Researcher: The starting design is an 85-residue minibinder against acyl carrier protein.

The target sequence is: MSNIEERVKKVIAERLSVDEGEIKNESHFIDDLGADSLDLVELVMDLETEFDITIEDEQAEKITSVQSAIDQIEANIG

The starting binder is: SNPLEFYENMRAEVERVAREVEGSGHQGALRRIYELLAELGRLVQEIKDAERRGEPEAVIRDLRIRIFATIRQIARIIRNVRASQ

Backbone model:
Amino acid sequence: MSNIEERVKKVIAERLSVDEGEIKNESHFIDDLGADSLDLVELVMDLETEFDITIEDEQAEKITSVQSAIDQIEANIG
Amino acid sequence: SNPLEFYENMRAEVERVAREVEGSGHQGALRRIYELLAELGRLVQEIKDAERRGEPEAVIRDLRIRIFATIRQIARIIRNVRASQ
């Protein structure tokens, strides 16, 4: 278990100033975690840095929830 | 989510950055940011019109991707400007 989920949640907690324990995999960034549009873009850039990957614009556009962020990161680490 | 809301939030952030760096020699970066913000405004209007006309999904998806890419370019410049303060 690589604990990608745990690392993703830590990045989200820091960017959005939310408690890590309140973040669920099904949480939507805007609707559930209070992100605005700039927060989402910054979050994607933070995740690229954390995992040392490049998330293409087509894939980044799909990142709307914690689970979708995990899915896109997993797709890029291979 | 709402493309107009993305534009308004980005415009507000750009205005804040412009105030932060007023007089600090970032004129080129600010010029580029405002050019990108203008492009974002055009794309937001274009996607609204395309949705209203019922354009094919491929057209809407392409516009959405271009909007996100434009926002990322602005965000990267803002990060660079703030890091050099």
């Amino acid at each position: 278990m690589s604990n990608i989920e745990e690392r993703v949640k830590k990045v989200i907690a820091e960017r959005l100033s939310v408690d890590e324990g309140e973040i669920k995999n099904e949480s939507h960034f805007i609707d559930d975690l209070g992100a605005d549009s700039l927060d989402l873009v910054e979050l994607v850039m933070d995740l690229e840095t954390e995992f040392d990957i490049t998330i293409e614009d087509e894939q980044a556009e799909k990142i709307t929830s914690v689970q979708s962020a995990i899915d896109q990161i997993e797709a890029n680490i291979g | 989510s709402n493309p107009l809301e993305f534009y308004e939030n980005m415009r507000a952030e750009v205005e804040r950055v412009a105030r932060e760096v007023e007089g600090s020699g970032h004129q080129g970066a600010l010029r580029r940011i405002y050019e990108l913000l203008a492009e974002l405004g055009r794309l937001v209007q274009e996607i609204k019109d395309a949705e209203r006309r019922g354009e094919p999904e491929a057209v809407i998806r392409d516009l959405r991707i271009r909007i996100f890419a434009t926002i990322r370019q602005i965000a990267r410049i803002i990060r660079n400007v703030r890091a050099s303060q």

How does it sit on the target?

Modeller: All the structures and outcomes here come from a prediction model rather than measurement, so real binding may differ. The binder's third helix makes most of the contacts. Its F68 lies against target V41 and A60, while its R64, R72 and R79 pair with acidic target side chains. From the first helix, binder F6 meets target S37, and binder M10 and E13 meet target L38.

Researcher: Binder A69, in the third helix, rests against target D57. What happens with A to V at position 69?

Modeller: Predicted affinity falls, and the starting design remains the incumbent. The model cannot place this variant reliably, so there are no new contacts to read. A branched side chain may be too bulky so close to target D57.

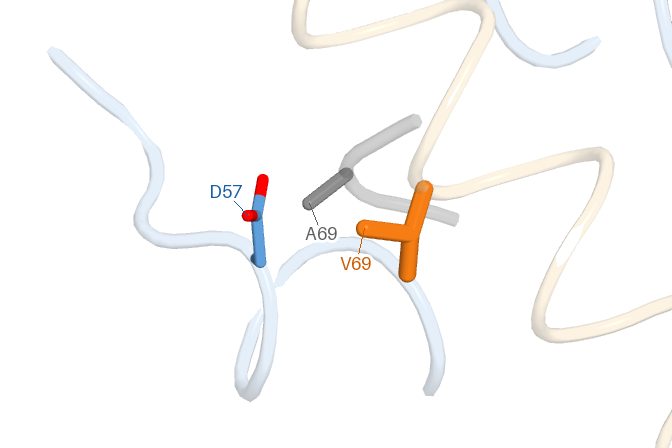
A to V at binder position 69 beside target D57, with the old side chain in gray, the new one in orange and the target in blue. Only one of the repeated predictions is pictured each time, with dashes for its possible hydrogen bonds; a bond that most other predictions lack is treated as absent in the text.

Researcher: Further along that helix, binder R79 forms salt bridges with target E42 and D46, hydrogen-bonds to the E42 backbone and touches M45, though it lies near the target's positive R15. What about R to M at position 79?

Modeller: That replacement is predicted to be harmful and is not kept. No dependable pose emerges. Methionine is long but neutral, so losing the charge pairing probably costs more than relief from target R15 returns.

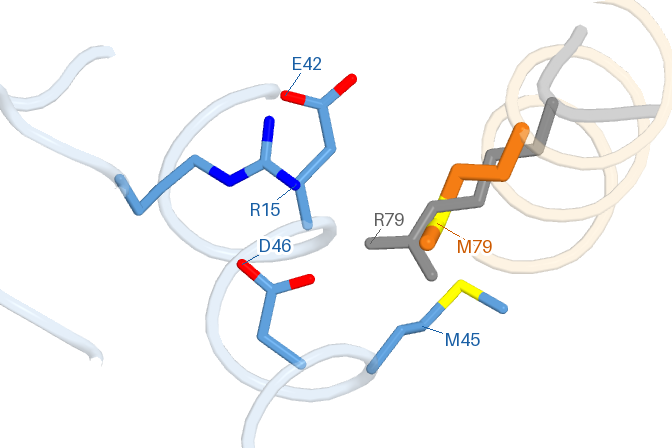
R to M at binder position 79, with target R15, E42, M45 and D46.

Researcher: In the first helix, binder M10 touches target L38. How does M to W at position 10 fare?

Modeller: Predicted affinity is about unchanged, and the incumbent stays. The binder adopts a different pose, with its W10 against target M45. It seems to trade one hydrophobic contact for another without a net gain.

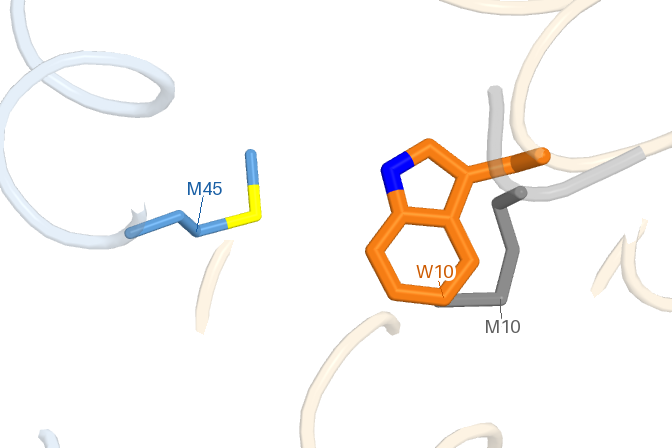
M to W at binder position 10 near target M45, with the old binder laid onto the new pose.

Researcher: Binder F68 covers target V41 and A60. What does F to H at position 68 do?

Modeller: The design is less likely to bind, by the model, so phenylalanine stays. Its placement is uncertain. Histidine keeps a ring, but a smaller, more polar one that presumably suits this nonpolar patch less well.

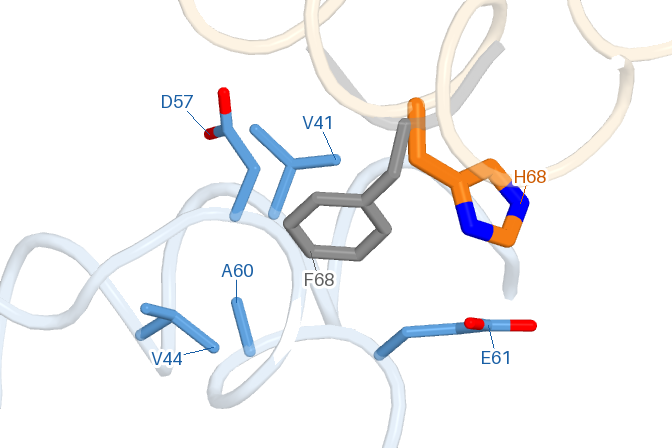
F to H at binder position 68, with target V41, V44, D57, A60 and E61.

Researcher: And F to N at position 68, over the same patch?

Modeller: Predicted affinity falls sharply, leaving the incumbent in place. Again there is no trustworthy pose. Asparagine is smaller still, polar and not aromatic, so both replacements suggest that this position needs a broad hydrophobic surface.

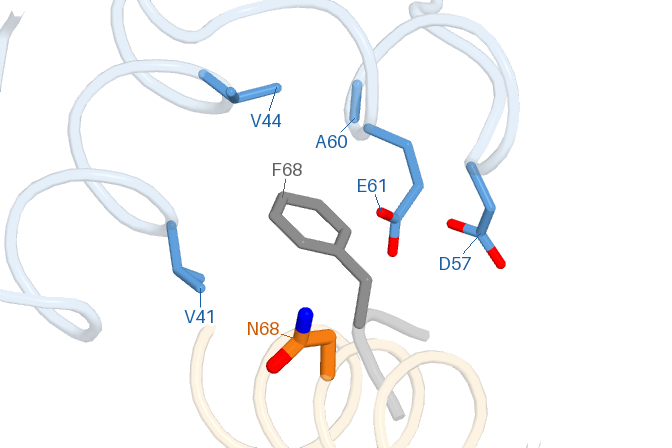
F to N at binder position 68, with target V41, V44, D57, A60 and E61.

Researcher: Binder R61, in the third helix, has no consistent contact with the target. What follows from R to E at position 61?

Modeller: The modelled interface improves greatly, and this design becomes the incumbent. Binder E61 forms a salt bridge with target K62. Elsewhere, binder F68 reaches target V44, while binder E13 leaves target L38. The target is acidic overall, but the local partner here is a lysine, which probably explains why reversing the charge helps.

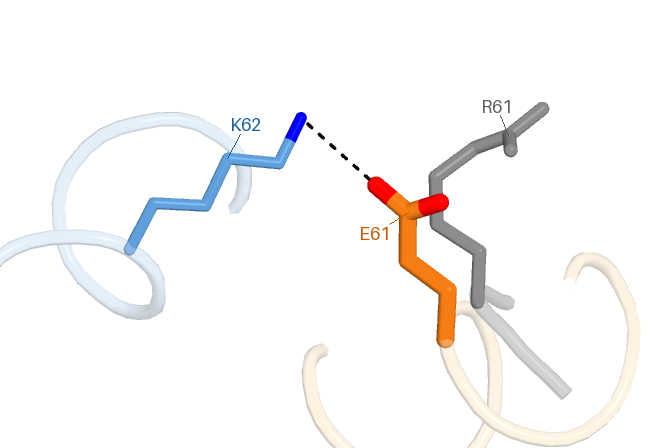
R to E at binder position 61, with target K62.

Researcher: Binder R72, also in the third helix, now pairs with target E48 and D57, hydrogen-bonds to the I55 backbone and lies against V41 and M45. What about R to L at position 72?

Modeller: By the model, binding becomes much less likely, and arginine is retained. Leucine only grazes the target, and the pose shifts. Some contacts appear, including binder F68 with target L40, but the bridge from binder E61 to target K62 is among those lost. Leucine cannot reproduce arginine's polar bonds, which appear to hold the helix in position.

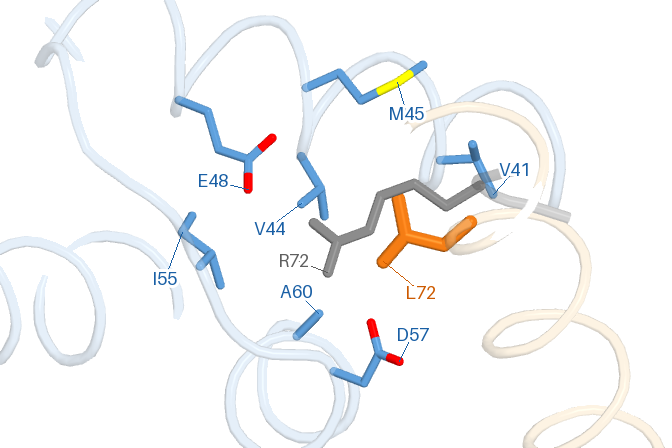
R to L at binder position 72, with target V41, M45, E48, I55 and D57 among the residues drawn.

Researcher: Binder R79 still reaches target E42, M45 and D46. How does R to V at position 79 compare?

Modeller: The modelled interface deteriorates markedly, so the incumbent holds. Valine touches target E42 but makes neither the salt bridges nor the backbone hydrogen bond, and binder F68 loses target V44. A short, uncharged side chain seems a poor match for this acidic patch.

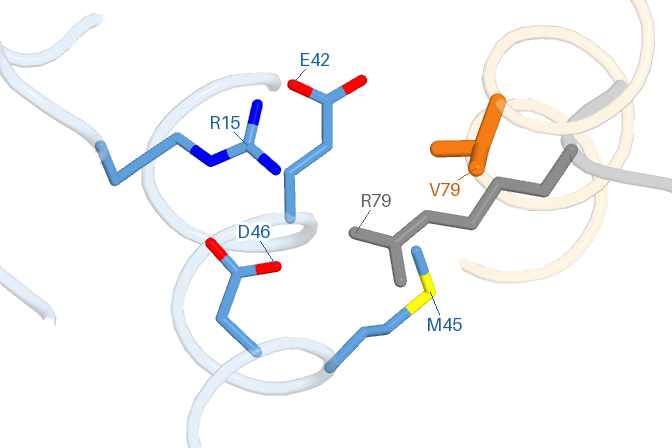
R to V at binder position 79, with target R15, E42, M45 and D46.

Researcher: Binder S1, in the loop at the start of the chain, just brushes target I30 and S37. What comes of S to W at position 1?

Modeller: Predicted affinity rises, and W1 joins E61 in the incumbent. The tryptophan lies against target L40 and E61 and hydrogen-bonds to that glutamate's backbone. Binder F6 gains target V41, and binder N9 engages target S37 and L38, although the third helix gives up some packing. The large ring probably anchors the chain's end on surface that serine cannot cover.

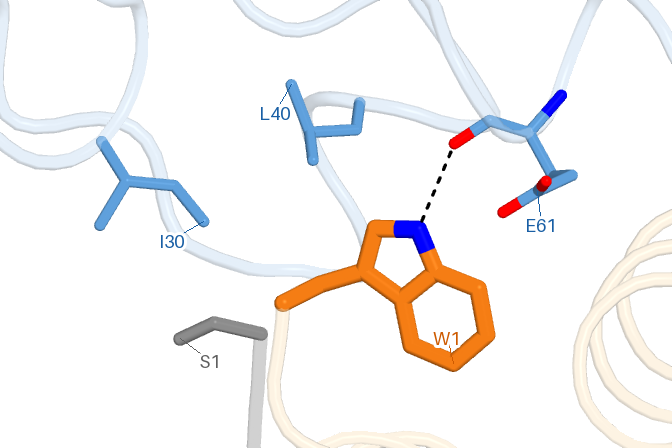
S to W at binder position 1, with target I30, L40 and E61.

Researcher: In this incumbent, binder R72 keeps its bonds to target E48, D57 and the I55 backbone. What about R to H at position 72?

Modeller: It is predicted to be very harmful and is dropped. Histidine touches target M45 and hydrogen-bonds to D57, but the salt bridges disappear, and binder W1 loses its hold on target L40 and the target's E61 backbone. Taken with leucine, this suggests that the site needs arginine's reach and positive charge.

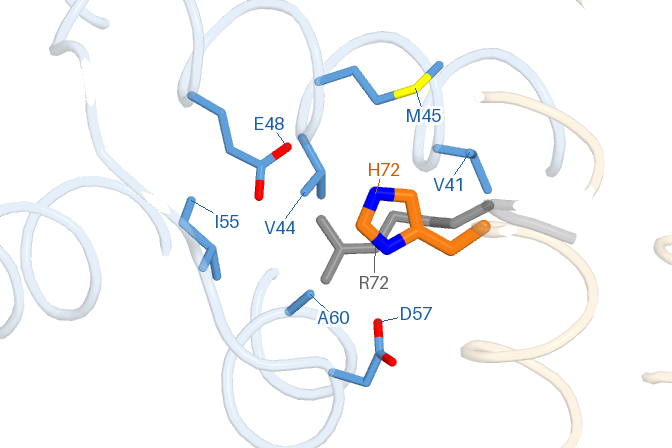
R to H at binder position 72, shown with target residues including M45, E48, I55 and D57.

Researcher: Binder F6, in the first helix, sits against target S37, L38 and V41. What is the effect of F to T at position 6?

Modeller: The modelled interface deteriorates, and the incumbent is unchanged. Threonine touches and hydrogen-bonds to target S37 but no longer covers L38 or V41. Binder W1 also loses target L40, while some third-helix packing returns. The new hydrogen bond apparently does not repay the lost hydrophobic contact.

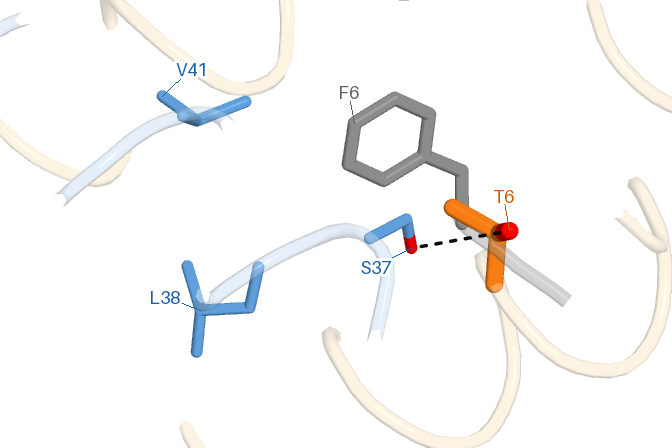
F to T at binder position 6, with target S37, L38 and V41.

Researcher: Returning to binder R79 and its salt bridges with target E42 and D46, what does R to T at position 79 give?

Modeller: Predicted affinity falls, so arginine stays. Threonine makes only glancing contact with target M45. Like methionine and valine, it lacks a positive charge, which is the likeliest common cause.

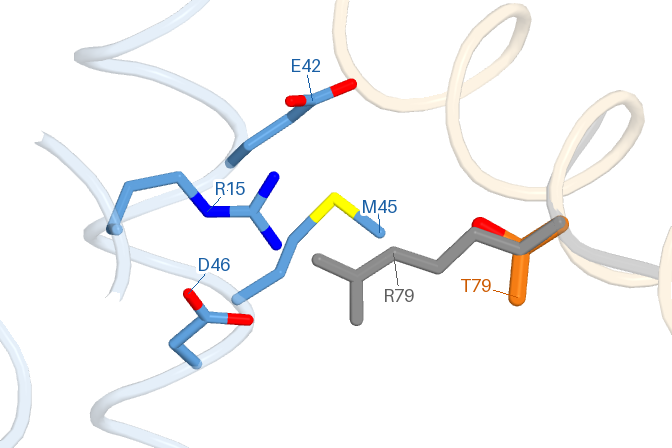
R to T at binder position 79, with target R15, E42, M45 and D46.

Researcher: And F to L at position 6, where the binder's ring meets target S37, L38 and V41?

Modeller: This design is more likely to bind, by the model, and takes over as the incumbent. Leucine keeps the same partners. Binder W1, N2 and E5 gain contacts with target S37, while others go, including binder M10 with target L38. Leucine may preserve the hydrophobic contact that threonine loses while letting the start of the chain settle more snugly.

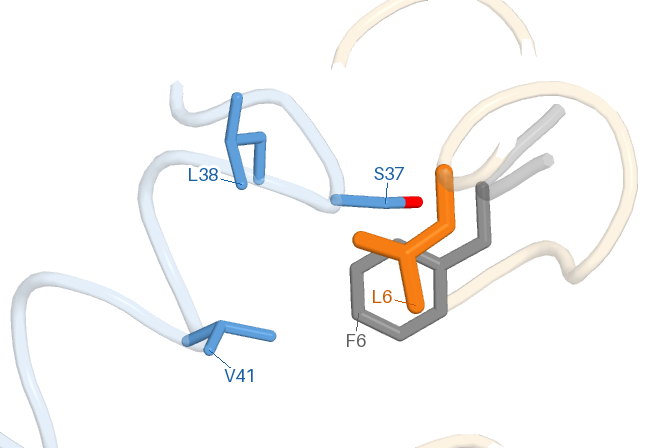
F to L at binder position 6, with target S37, L38 and V41.

Researcher: Binder I71, in the third helix, leans on target V41. How does I to A at position 71 turn out?

Modeller: The replacement is predicted to be helpful and is carried forward. Alanine scarcely reaches target V41, so its own contacts do not explain the gain. Binder W1 adds a hydrogen bond to target E61, binder M10 regains target L38, and binder F68 regains target V44, though binder R72 leaves target M45. Removing bulk may let the surrounding side chains fit better.

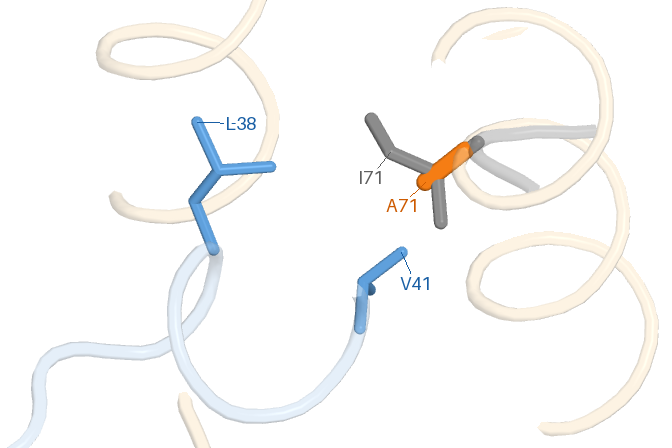
I to A at binder position 71, with target L38 and V41.

Researcher: With binder A71 only skimming target V41, what about A to E at position 71?

Modeller: Predicted affinity falls steeply, and alanine is kept. Glutamate touches target V41 and hydrogen-bonds to S37, but binder W1 loses its contacts with target S37, L40 and the E61 backbone. A longer, charged side chain beside this nonpolar surface probably disturbs the fit of the binder's N-terminal end.

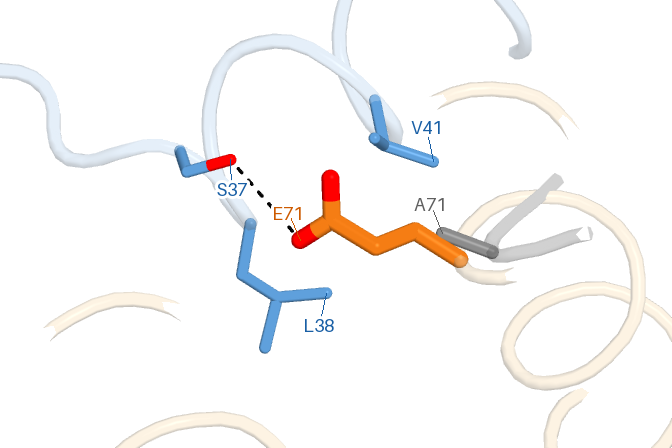
A to E at binder position 71, with target S37, L38 and V41.

Researcher: One helical turn along, binder A75 touches target M45. What happens with A to I at position 75?

Modeller: It is predicted to be harmless but brings no clear benefit, so the incumbent stands. Isoleucine contacts target L38, E42 and M45. However, binder R79 loses target M45, and binder E13 comes near the similarly charged target E42. The gains and losses may cancel.

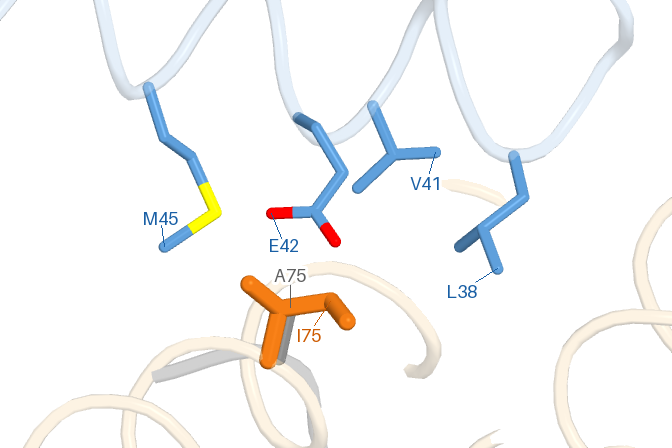
A to I at binder position 75, with target L38, V41, E42 and M45.

Researcher: Which design is best overall?

Modeller: The one combining S to W at position 1, F to L at position 6, R to E at position 61 and I to A at position 71. Its predicted affinity is far above that of the start, and the model is confident in its interface.

Its sequence is: WNPLELYENMRAEVERVAREVEGSGHQGALRRIYELLAELGRLVQEIKDAERRGEPEAVIEDLRIRIFATARQIARIIRNVRASQ

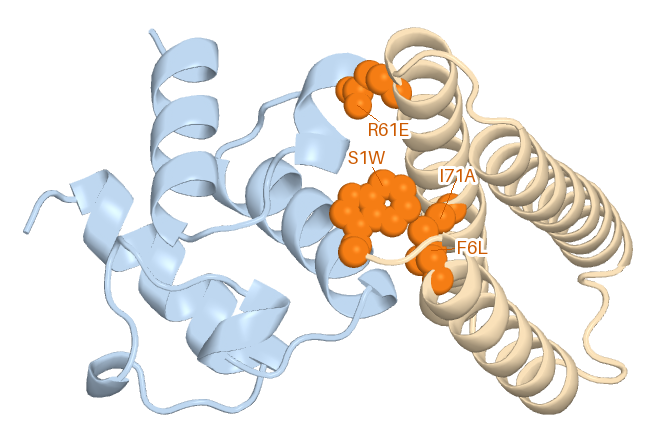
The whole final complex, with the target in pale blue, the binder in pale orange and the side chains that differ from the start as orange spheres.

Researcher: What does this target want from a binder?

Modeller: The predictions favor a hydrophobic center flanked by locally matched charges. At the center, binder F68 spreads over target L40, V41, V44 and A60. Binder L6 covers target L38 and V41, and binder W1 extends the interface over target S37, L40 and E61.

Around these, the model prefers long, positive side chains at binder position 72, for target E48 and D57, and at position 79, for target E42 and D46. Binder position 61 does better with a negative charge, facing target K62.

Alanine is favored at binder positions 69 and 71, and extra bulk at 10 or 75 brings no clear predicted gain. The changes to avoid in the binder, by the model, are polar replacements at 6 or 68, valine at 69, glutamate at 71 and loss of the arginine at 72 or 79.